# Minibinder mutations against an Actinomycetes polyketide cyclase/dehydrase

The target was a polyketide cyclase/dehydrase from Actinomycetes.

Target sequence: MTRRLAHRGHTEAFADAPPEVVFEIISDVTRVGEWSHECRGAHWVGPEKAAAPGVRFRGTNKSGIYLWSRSCVFTVVEPPHVLVWKTRGLMATFDCTEWRITLEPDGYGTRIVQTYELLRIAPGLDRFYWWLVKGHRDRRAALAEDLERLAGLAAARPRKETPDPRHLTINPSNT

Starting binder sequence: NPLHAELQRLTARALQAIVDAAEARPERKRQLQSLFFRLDNVAHDVLEVIDDDDDDVEKMESLLEQLEEITAEAEAIAQ

Structure prediction before any mutation:
Amino acid sequence: MTRRLAHRGHTEAFADAPPEVVFEIISDVTRVGEWSHECRGAHWVGPEKAAAPGVRFRGTNKSGIYLWSRSCVFTVVEPPHVLVWKTRGLMATFDCTEWRITLEPDGYGTRIVQTYELLRIAPGLDRFYWWLVKGHRDRRAALAEDLERLAGLAAARPRKETPDPRHLTINPSNT
Amino acid sequence: NPLHAELQRLTARALQAIVDAAEARPERKRQLQSLFFRLDNVAHDVLEVIDDDDDDVEKMESLLEQLEEITAEAEAIAQ
């Protein structure tokens, strides 16, 4: 009814890998293009080359034939469980989104929870983005695909002893 | 730097012009998508100029001109 972006989203997946393995992948921004549907790649900004509070990175995103950049900054980095960053929209004054991934031990693997919150958006821009970019209206399906790919990447790493191959929730299709 | 402030002002103006055009002429969505992503690329360059405290006047004047062109194009689409 109201034509506005979903201001919050919540998506979960399971990875057949320990939290430390998943965290290593998500905290290396140069690997984001391996699992994100939208971000083709990213690089560190400034002298720091590892995730820590205040460290910046810049992602290159794609929508159809169009490419654009978003400046990002980590706000919380608590290995191996919590990673939080913010994206800055046009000049950081028009929109700002907070992204969070938490990694919880779940049996022999990891429950991956990804959330986002649109912290700020300029008046009228909410409807404009809803109209302009259909994929941003409700990101949950695309993020579920991202988390499935992430889970597949993590499971493809060499593992410690694995108790049972019947663990079909290993997501090899994400690799 | 007064050119940095002007770059910020014109970026905001260009965005508002595109938003206004989308409300006036939603049937011109493809033109407005293309124009928005042009603005996004220019705004990224503006952000870099400001973040790096760049004082290259020729670069900044080129960015100002591009922002004015985007605004004018958005206003034309809105008619």

All structures and binding effects reported here were predicted by computation, not measured.

## The binder's loop and helix faces

In round 1, mutating binder proline 26 to leucine was predicted to render the binder far less potent than the baseline, the starting design. Pro26, in the loop between helices 1 and 2, had only grazed target Trp131, and the variant could not be placed reliably on the target. Proline's rigidity may have helped shape the loop.

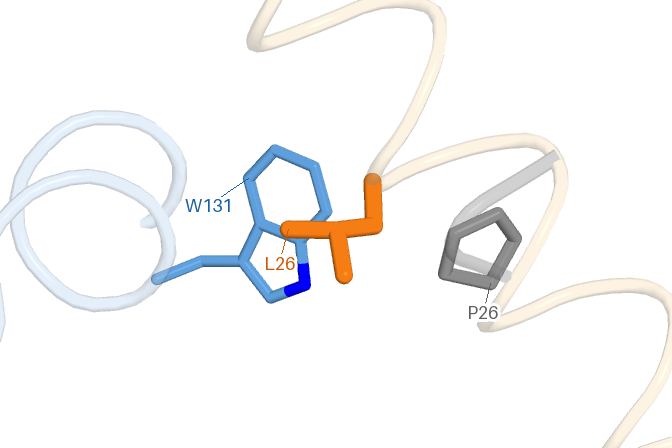
Binder proline 26 to leucine, overlaid on the earlier design's pose near target Trp131, with the old side chain gray, the new one orange and target residues blue. Dashes in these pictures mark polar contacts in a single prediction; the text follows the consensus of the predictions, so the two can differ.

In round 2, the model suggested that asparagine 41 to serine left affinity about where it was. On binder helix 2, Asn41 had brushed target Leu67 and Trp68, whereas the shorter serine made no lasting contact. There was apparently little to lose, and the mutation was not kept.

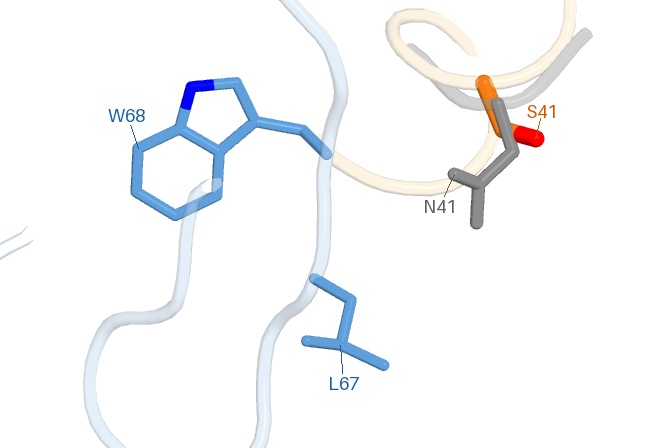
Binder asparagine 41 to serine, with target Leu67 and Trp68.

Carrying alanine 12 to leucine and leucine 39 to methionine in round 3, the binder formed a predicted interaction that roughly matched the baseline's. Leu12 on helix 1 rested against target Phe94, as alanine had. Met39 on helix 2 lost a marginal contact with target Leu90, and binder Thr11 left target Met91. Neither mutation was retained.

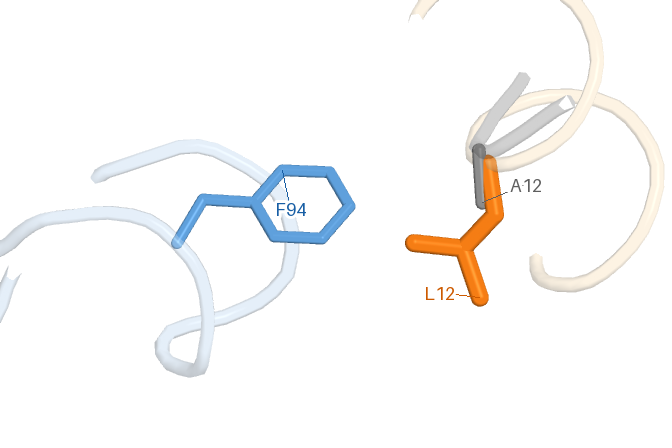
Binder alanine 12 to leucine, with target Phe94.

Round 4 checked glutamine 8 to leucine with asparagine 41 to histidine in silico, and the pair looked like a wash. Leu8 on helix 1 lost glutamine's contact with target Met91, and His41 found no stable partner. Binder Asp40 traded its salt bridge with target Arg70 for a hydrogen bond to the target's Ser69 backbone. The baseline stood.

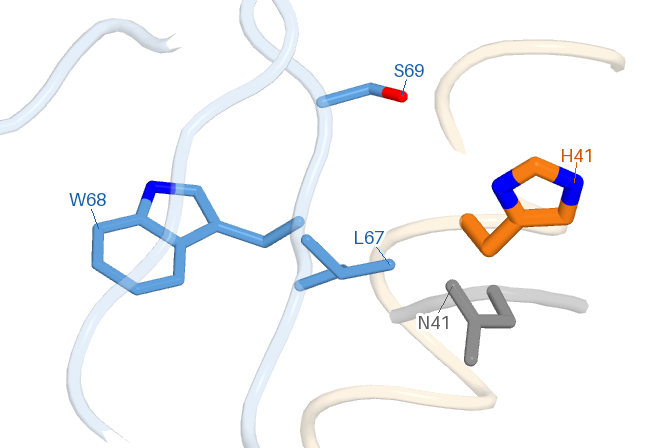
Binder asparagine 41 to histidine, with target Leu67, Trp68 and Ser69.

## The target's arginines and aromatic patch

With glutamate 48 to arginine in place in round 5, predicted binding was about the same as for the baseline. The charge reversal on helix 2 removed a salt bridge with target Arg58, and binder Leu47 lost contact with target Arg88. The bridge seemed dispensable in this design, but the mutation offered no gain and was dropped.

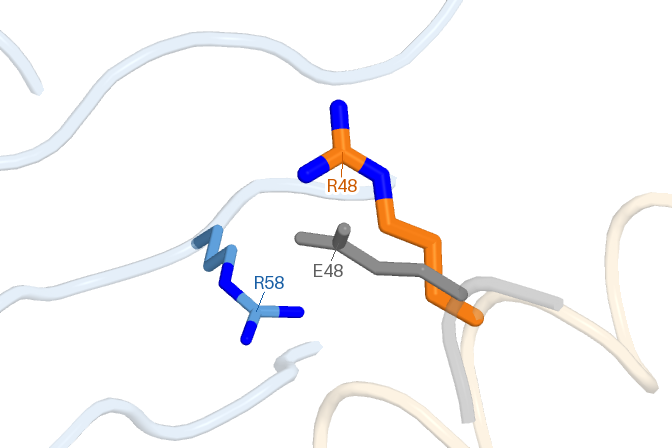
Binder glutamate 48 to arginine, with target Arg58.

In the presence of aspartate 40 to glycine in round 6, modelled binding appeared unaffected. Asp40 on helix 2 had lain against target Trp68 and paired with Arg70, while glycine only skimmed Leu90. Binder Phe37 gained contact with target Ser63, and binder His44 hydrogen-bonded to target Ser71, possibly offsetting the loss. Aspartate was retained.

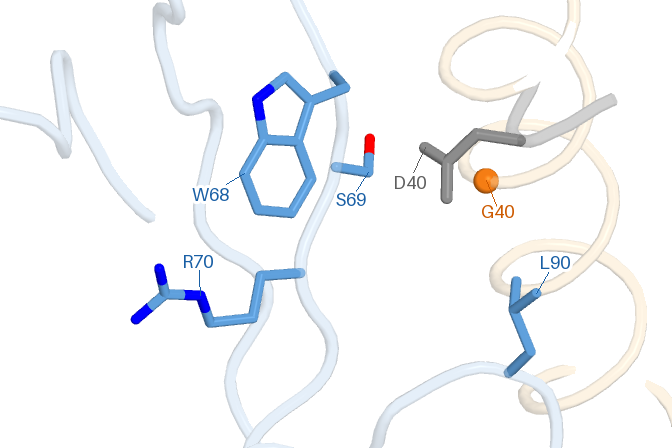
Binder aspartate 40 to glycine, with target Trp68, Ser69, Arg70 and Leu90.

In round 7, alanine 22 to glutamate was predicted to make the binder less potent than the baseline, and it was rejected. Ala22 on helix 1 had nestled against target Phe128 and Trp131, whereas the variant's position on the target was uncertain. A larger, charged side chain probably suited this aromatic patch poorly.

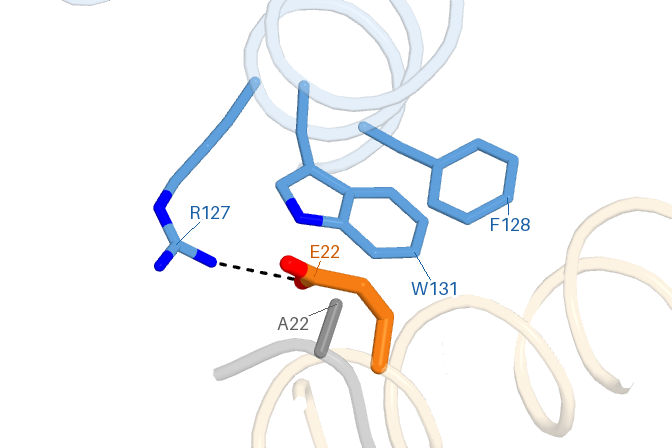
Binder alanine 22 to glutamate, with target Arg127, Phe128 and Trp131.

In round 8, the model suggested that leucine 47 to glutamate left affinity higher than before. Leu47 on helix 2 had leaned on target Arg88, while glutamate lay against the adjacent Gly89 and Leu90. Binder Glu48 loosened its contact with target Arg58. An acid plausibly suited the arginine-rich surroundings better than a hydrocarbon, although the new contacts alone did not establish this. The variant became the baseline.

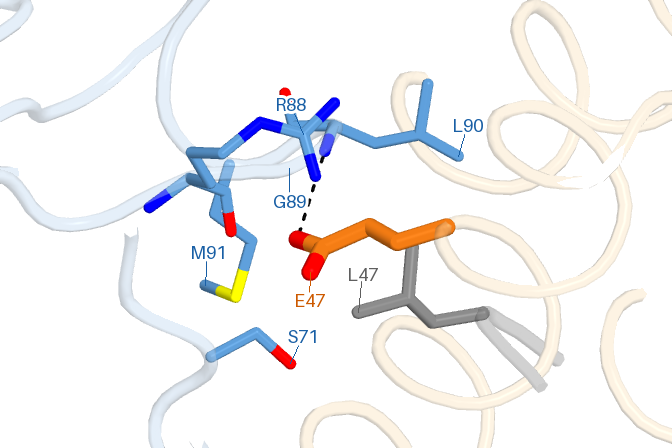
Binder leucine 47 to glutamate, with target Ser71, Arg88, Gly89, Leu90 and Met91.

Carrying lysine 29 to isoleucine and aspartate 40 to serine in round 9, the binder was predicted to engage the target about as strongly as the baseline did. Early in helix 2, Lys29 had touched target Trp131 and Leu132 and hydrogen-bonded to the Trp131 backbone; isoleucine offered only nonpolar contact with Phe128 and Trp131. Ser40 gave up this baseline's links to the target's Ser69 backbone and Arg70, merely grazing Trp68 and Met91. Both mutations were set aside.

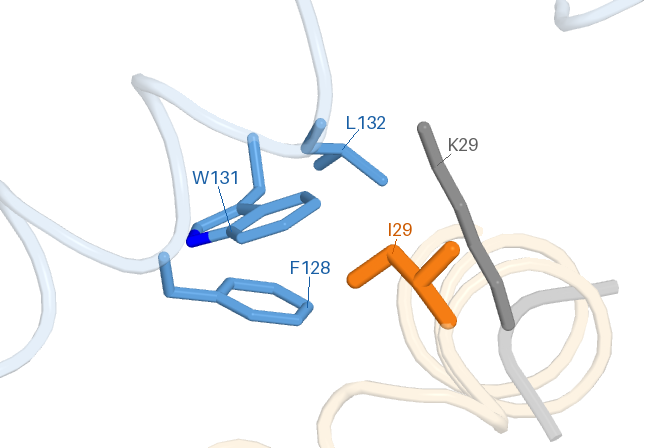
Binder lysine 29 to isoleucine, with target Phe128, Trp131 and Leu132.

## Helix 2 along the target's strands

Evaluated in silico in round 10, histidine 44 to glutamine looked neutral. His44 had touched target Arg58 and Ser69. Glutamine kept the Ser69 contact and hydrogen-bonded to the backbone and side chain of Ser71, while binder Glu47 reached target Arg88. The new bonds may only have replaced bonds to water, and the baseline was unchanged.

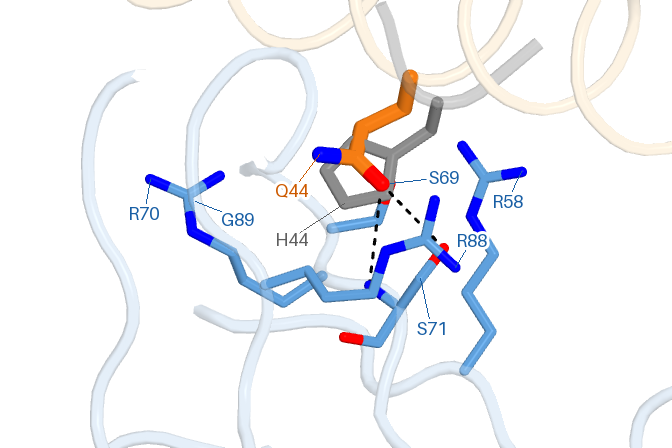
Binder histidine 44 to glutamine, with target Arg58, Ser69, Arg70, Ser71, Arg88 and Gly89.

With aspartate 51 to asparagine in round 11, computed binding stayed close to the baseline's. Removing the charge late in helix 2 broke a salt bridge with target Arg88, while binder Leu39 gained contact with target Leu90. This ion pair apparently contributed little, and the mutation was not adopted.

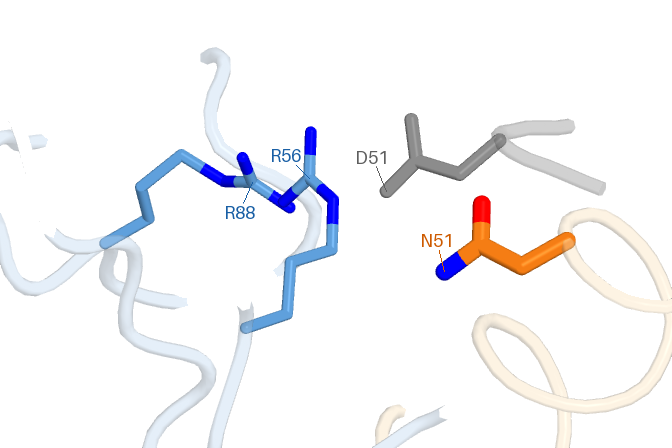
Binder aspartate 51 to asparagine, with target Arg56 and Arg88.

In the presence of aspartate 40 to leucine and histidine 44 to asparagine in round 12, predicted binding appeared essentially unchanged. Leu40 replaced aspartate's polar links with packing against target Trp68, Arg70 and Phe94. Asn44 stayed beside target Arg58 and hydrogen-bonded to Ser71 and the Ser69 backbone. Target Phe94 also met binder Phe36 and Leu39 but left Ala12. The rearrangement brought no net benefit and was not carried forward.

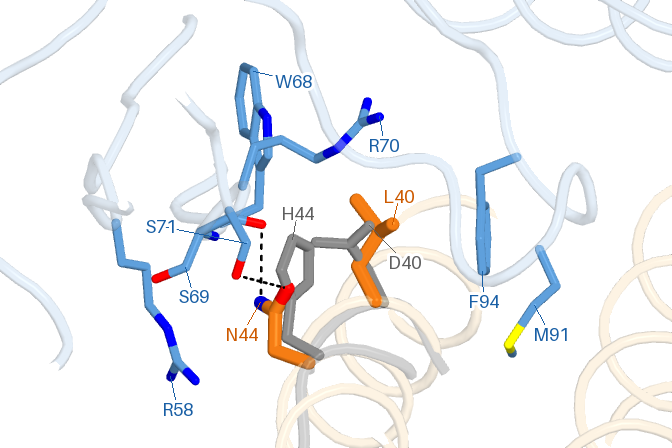
Binder histidine 44 to asparagine and aspartate 40 to leucine, with target Arg58, Trp68, Ser69, Arg70, Ser71, Met91 and Phe94.

In round 13, aspartate 40 to glutamine together with glutamate 48 to aspartate was predicted to render the binder more potent than the baseline. Gln40 lay against target Trp68, giving up aspartate's bonds to Ser69 and Arg70. Asp48 formed a salt bridge with target Arg58, which Glu48 had only brushed in this baseline. Either the aromatic contact or a better-placed charge could have helped, and both mutations entered the baseline.

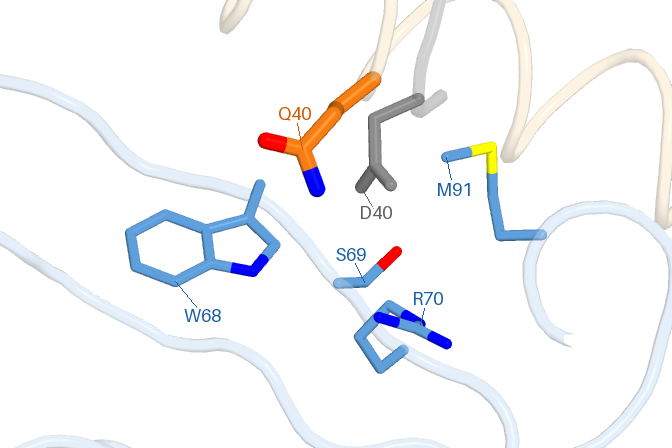
Binder aspartate 40 to glutamine, with target Trp68, Ser69, Arg70 and Met91.

## The two helices against the target's aromatic and polar surfaces

In round 14, the model suggested that alanine 12 to isoleucine left affinity lower than before. Both side chains touched target Phe94, and binder Gln33 gained a hydrogen bond to the target's Leu132 backbone, so the contacts did not explain the decline. Since leucine had been tolerated in round 3, albeit with a second mutation, isoleucine's branching near the helical backbone was a likelier cause than size. Alanine stayed.

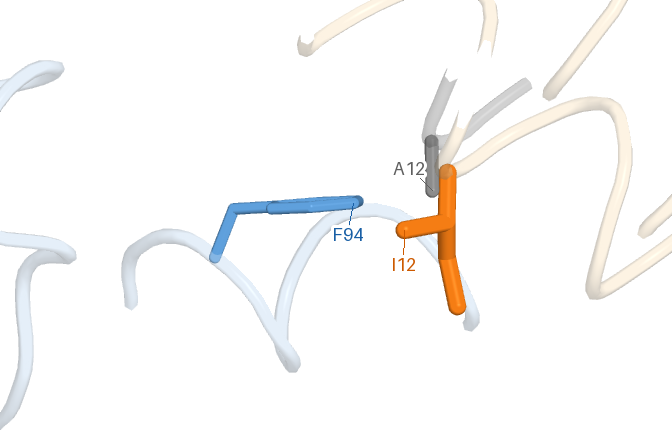
Binder alanine 12 to isoleucine, with target Phe94.

Carrying glutamine 40 to methionine and glutamate 47 to lysine in round 15, the binder formed a far weaker predicted interaction than the baseline. Met40 kept the contact with target Trp68 and added Arg70. In this baseline, Glu47 had hydrogen-bonded to target Ser71 and formed a salt bridge with Arg88; lysine lost both and set a positive charge against that arginine. Binder Ala12, Leu32 and Ala43 also lost contacts. Repulsion was a plausible cause, though the mutations were not separated, and both were rejected.

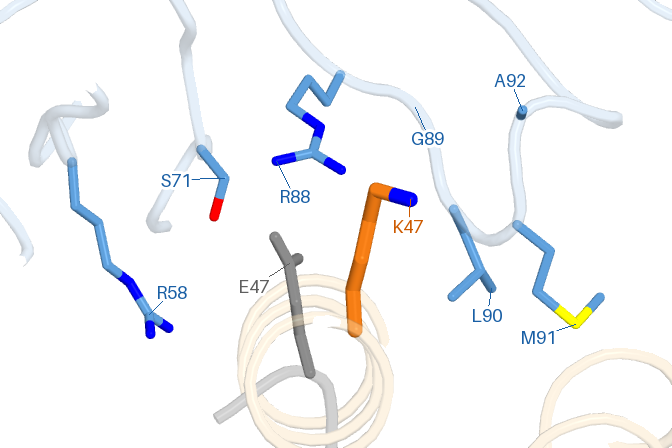
Binder glutamate 47 to lysine, with target Arg58, Ser71, Arg88, Gly89, Leu90, Met91 and Ala92.

Round 16 assessed serine 34 to valine with glutamine 40 to glutamate in silico, and the pair looked like a major downgrade. Val34 on helix 2 touched target Tyr66, as serine had, while Glu40 exchanged contact with target Trp68 for a salt bridge with Arg70. Binder Ala43 and Glu47 lost target Met91 and Gly89, respectively, and binder Lys29 approached the like-charged target Arg137. These shifts may have outweighed the new bridge, but neither mutation could be blamed individually. The baseline was kept.

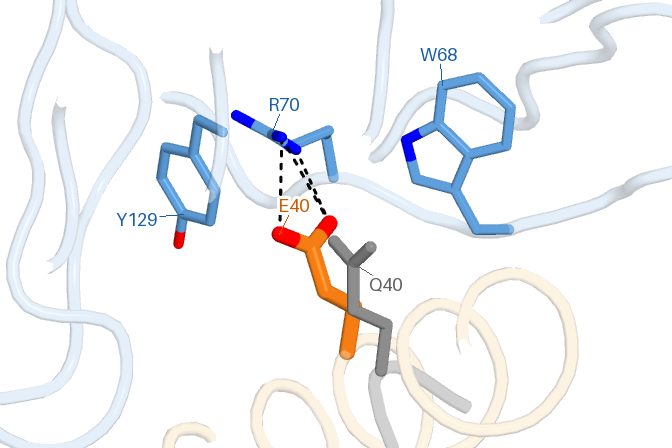
Binder glutamine 40 to glutamate, with target Trp68, Arg70 and Tyr129.

With phenylalanine 37 to glycine in round 17, predicted binding was stronger than for the baseline. Phe37 on helix 2 had pressed against target Tyr66 and Trp68, whereas glycine only skimmed Tyr66 and Leu67. However, binder Arg30 reached target Ile65, binder Phe36 reached target Met91, and binder Gln33 hydrogen-bonded to the target's Leu132 backbone. Removing the ring may have let the helix settle closer. This variant became the baseline.

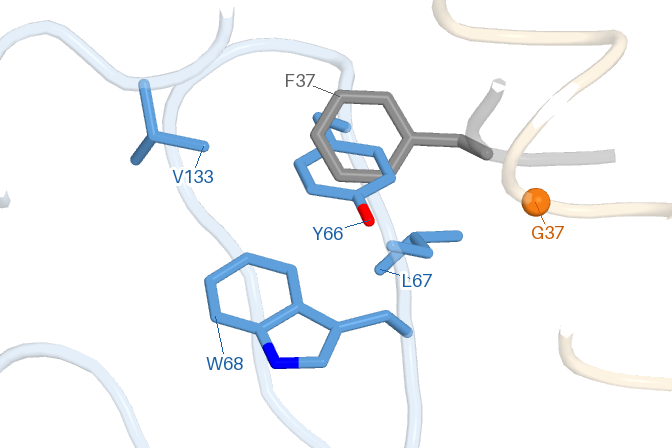
Binder phenylalanine 37 to glycine, with target Tyr66, Leu67, Trp68 and Val133.

In the presence of glutamine 8 to proline and histidine 44 to glutamine in round 18, modelled binding appeared enhanced. Pro8 touched target Leu90, as glutamine had in this baseline. Gln44 preserved contact with target Arg58, Ser69 and Arg70 but moved the hydrogen bonding from Ser69 to Ser71, while binder Glu47 lost a salt bridge with target Arg58. Gln44 alone had been neutral in round 10, on an earlier baseline, so the source of the gain remained unresolved. Both mutations were kept.

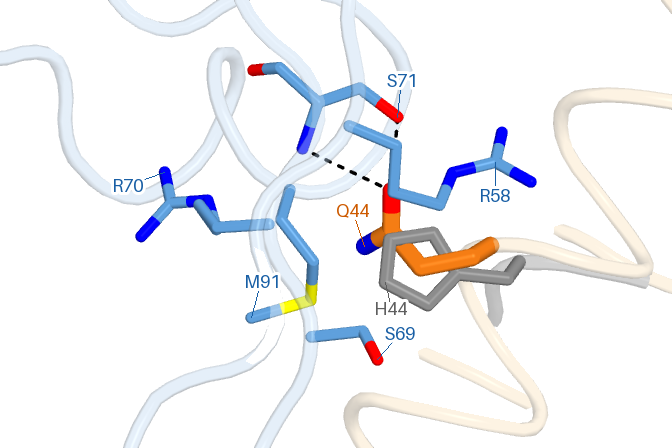
Binder histidine 44 to glutamine, with target Arg58, Ser69, Arg70, Ser71 and Met91.

## The resulting interface

The round 18 design was the best overall, with a confidently modelled interface and far stronger predicted binding than the starting binder. It differed from the start at Pro8, Gly37, Gln40, Gln44, Glu47 and Asp48.

Final binder sequence: NPLHAELPRLTARALQAIVDAAEARPERKRQLQSLFGRLQNVAQDVEDVIDDDDDDVEKMESLLEQLEEITAEAEAIAQ

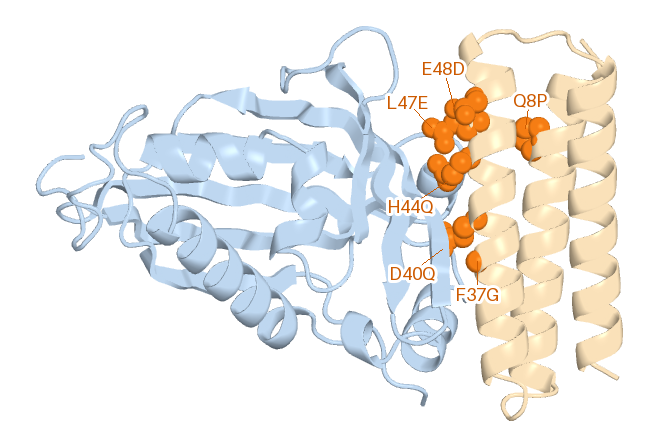
The whole final complex, with the target pale blue, the binder pale orange and side chains that differ from the start as orange spheres.

The predictions favored nonpolar coverage of the target's helical residues Phe94, Leu125, Phe128, Tyr129, Trp131 and Leu132. Binder Leu15, Ile18, Val19, Leu32 and Phe36 supplied it, although none was mutated, alongside small alanines at 12 and 22 and proline at 26. Binder Lys29 and Gln33 added hydrogen bonds to the target backbone there.

Along the target's strands and adjoining loop, the predictions favored glycine over phenylalanine at binder position 37 and glutamate at 47, facing target Ser71 and Arg88. Glutamine at 40 against target Trp68, glutamine at 44 bonding to target Ser71, and aspartate at 48 opposite target Arg58 were supported only as parts of paired mutations. Individual salt bridges from binder positions 40, 48 and 51 could be lost at little predicted cost in earlier designs.

The predictions argued against leucine at binder position 26, glutamate at 22 and isoleucine at 12. They also disfavored lysine at 47 combined with methionine at 40, and glutamate at 40 combined with valine at 34.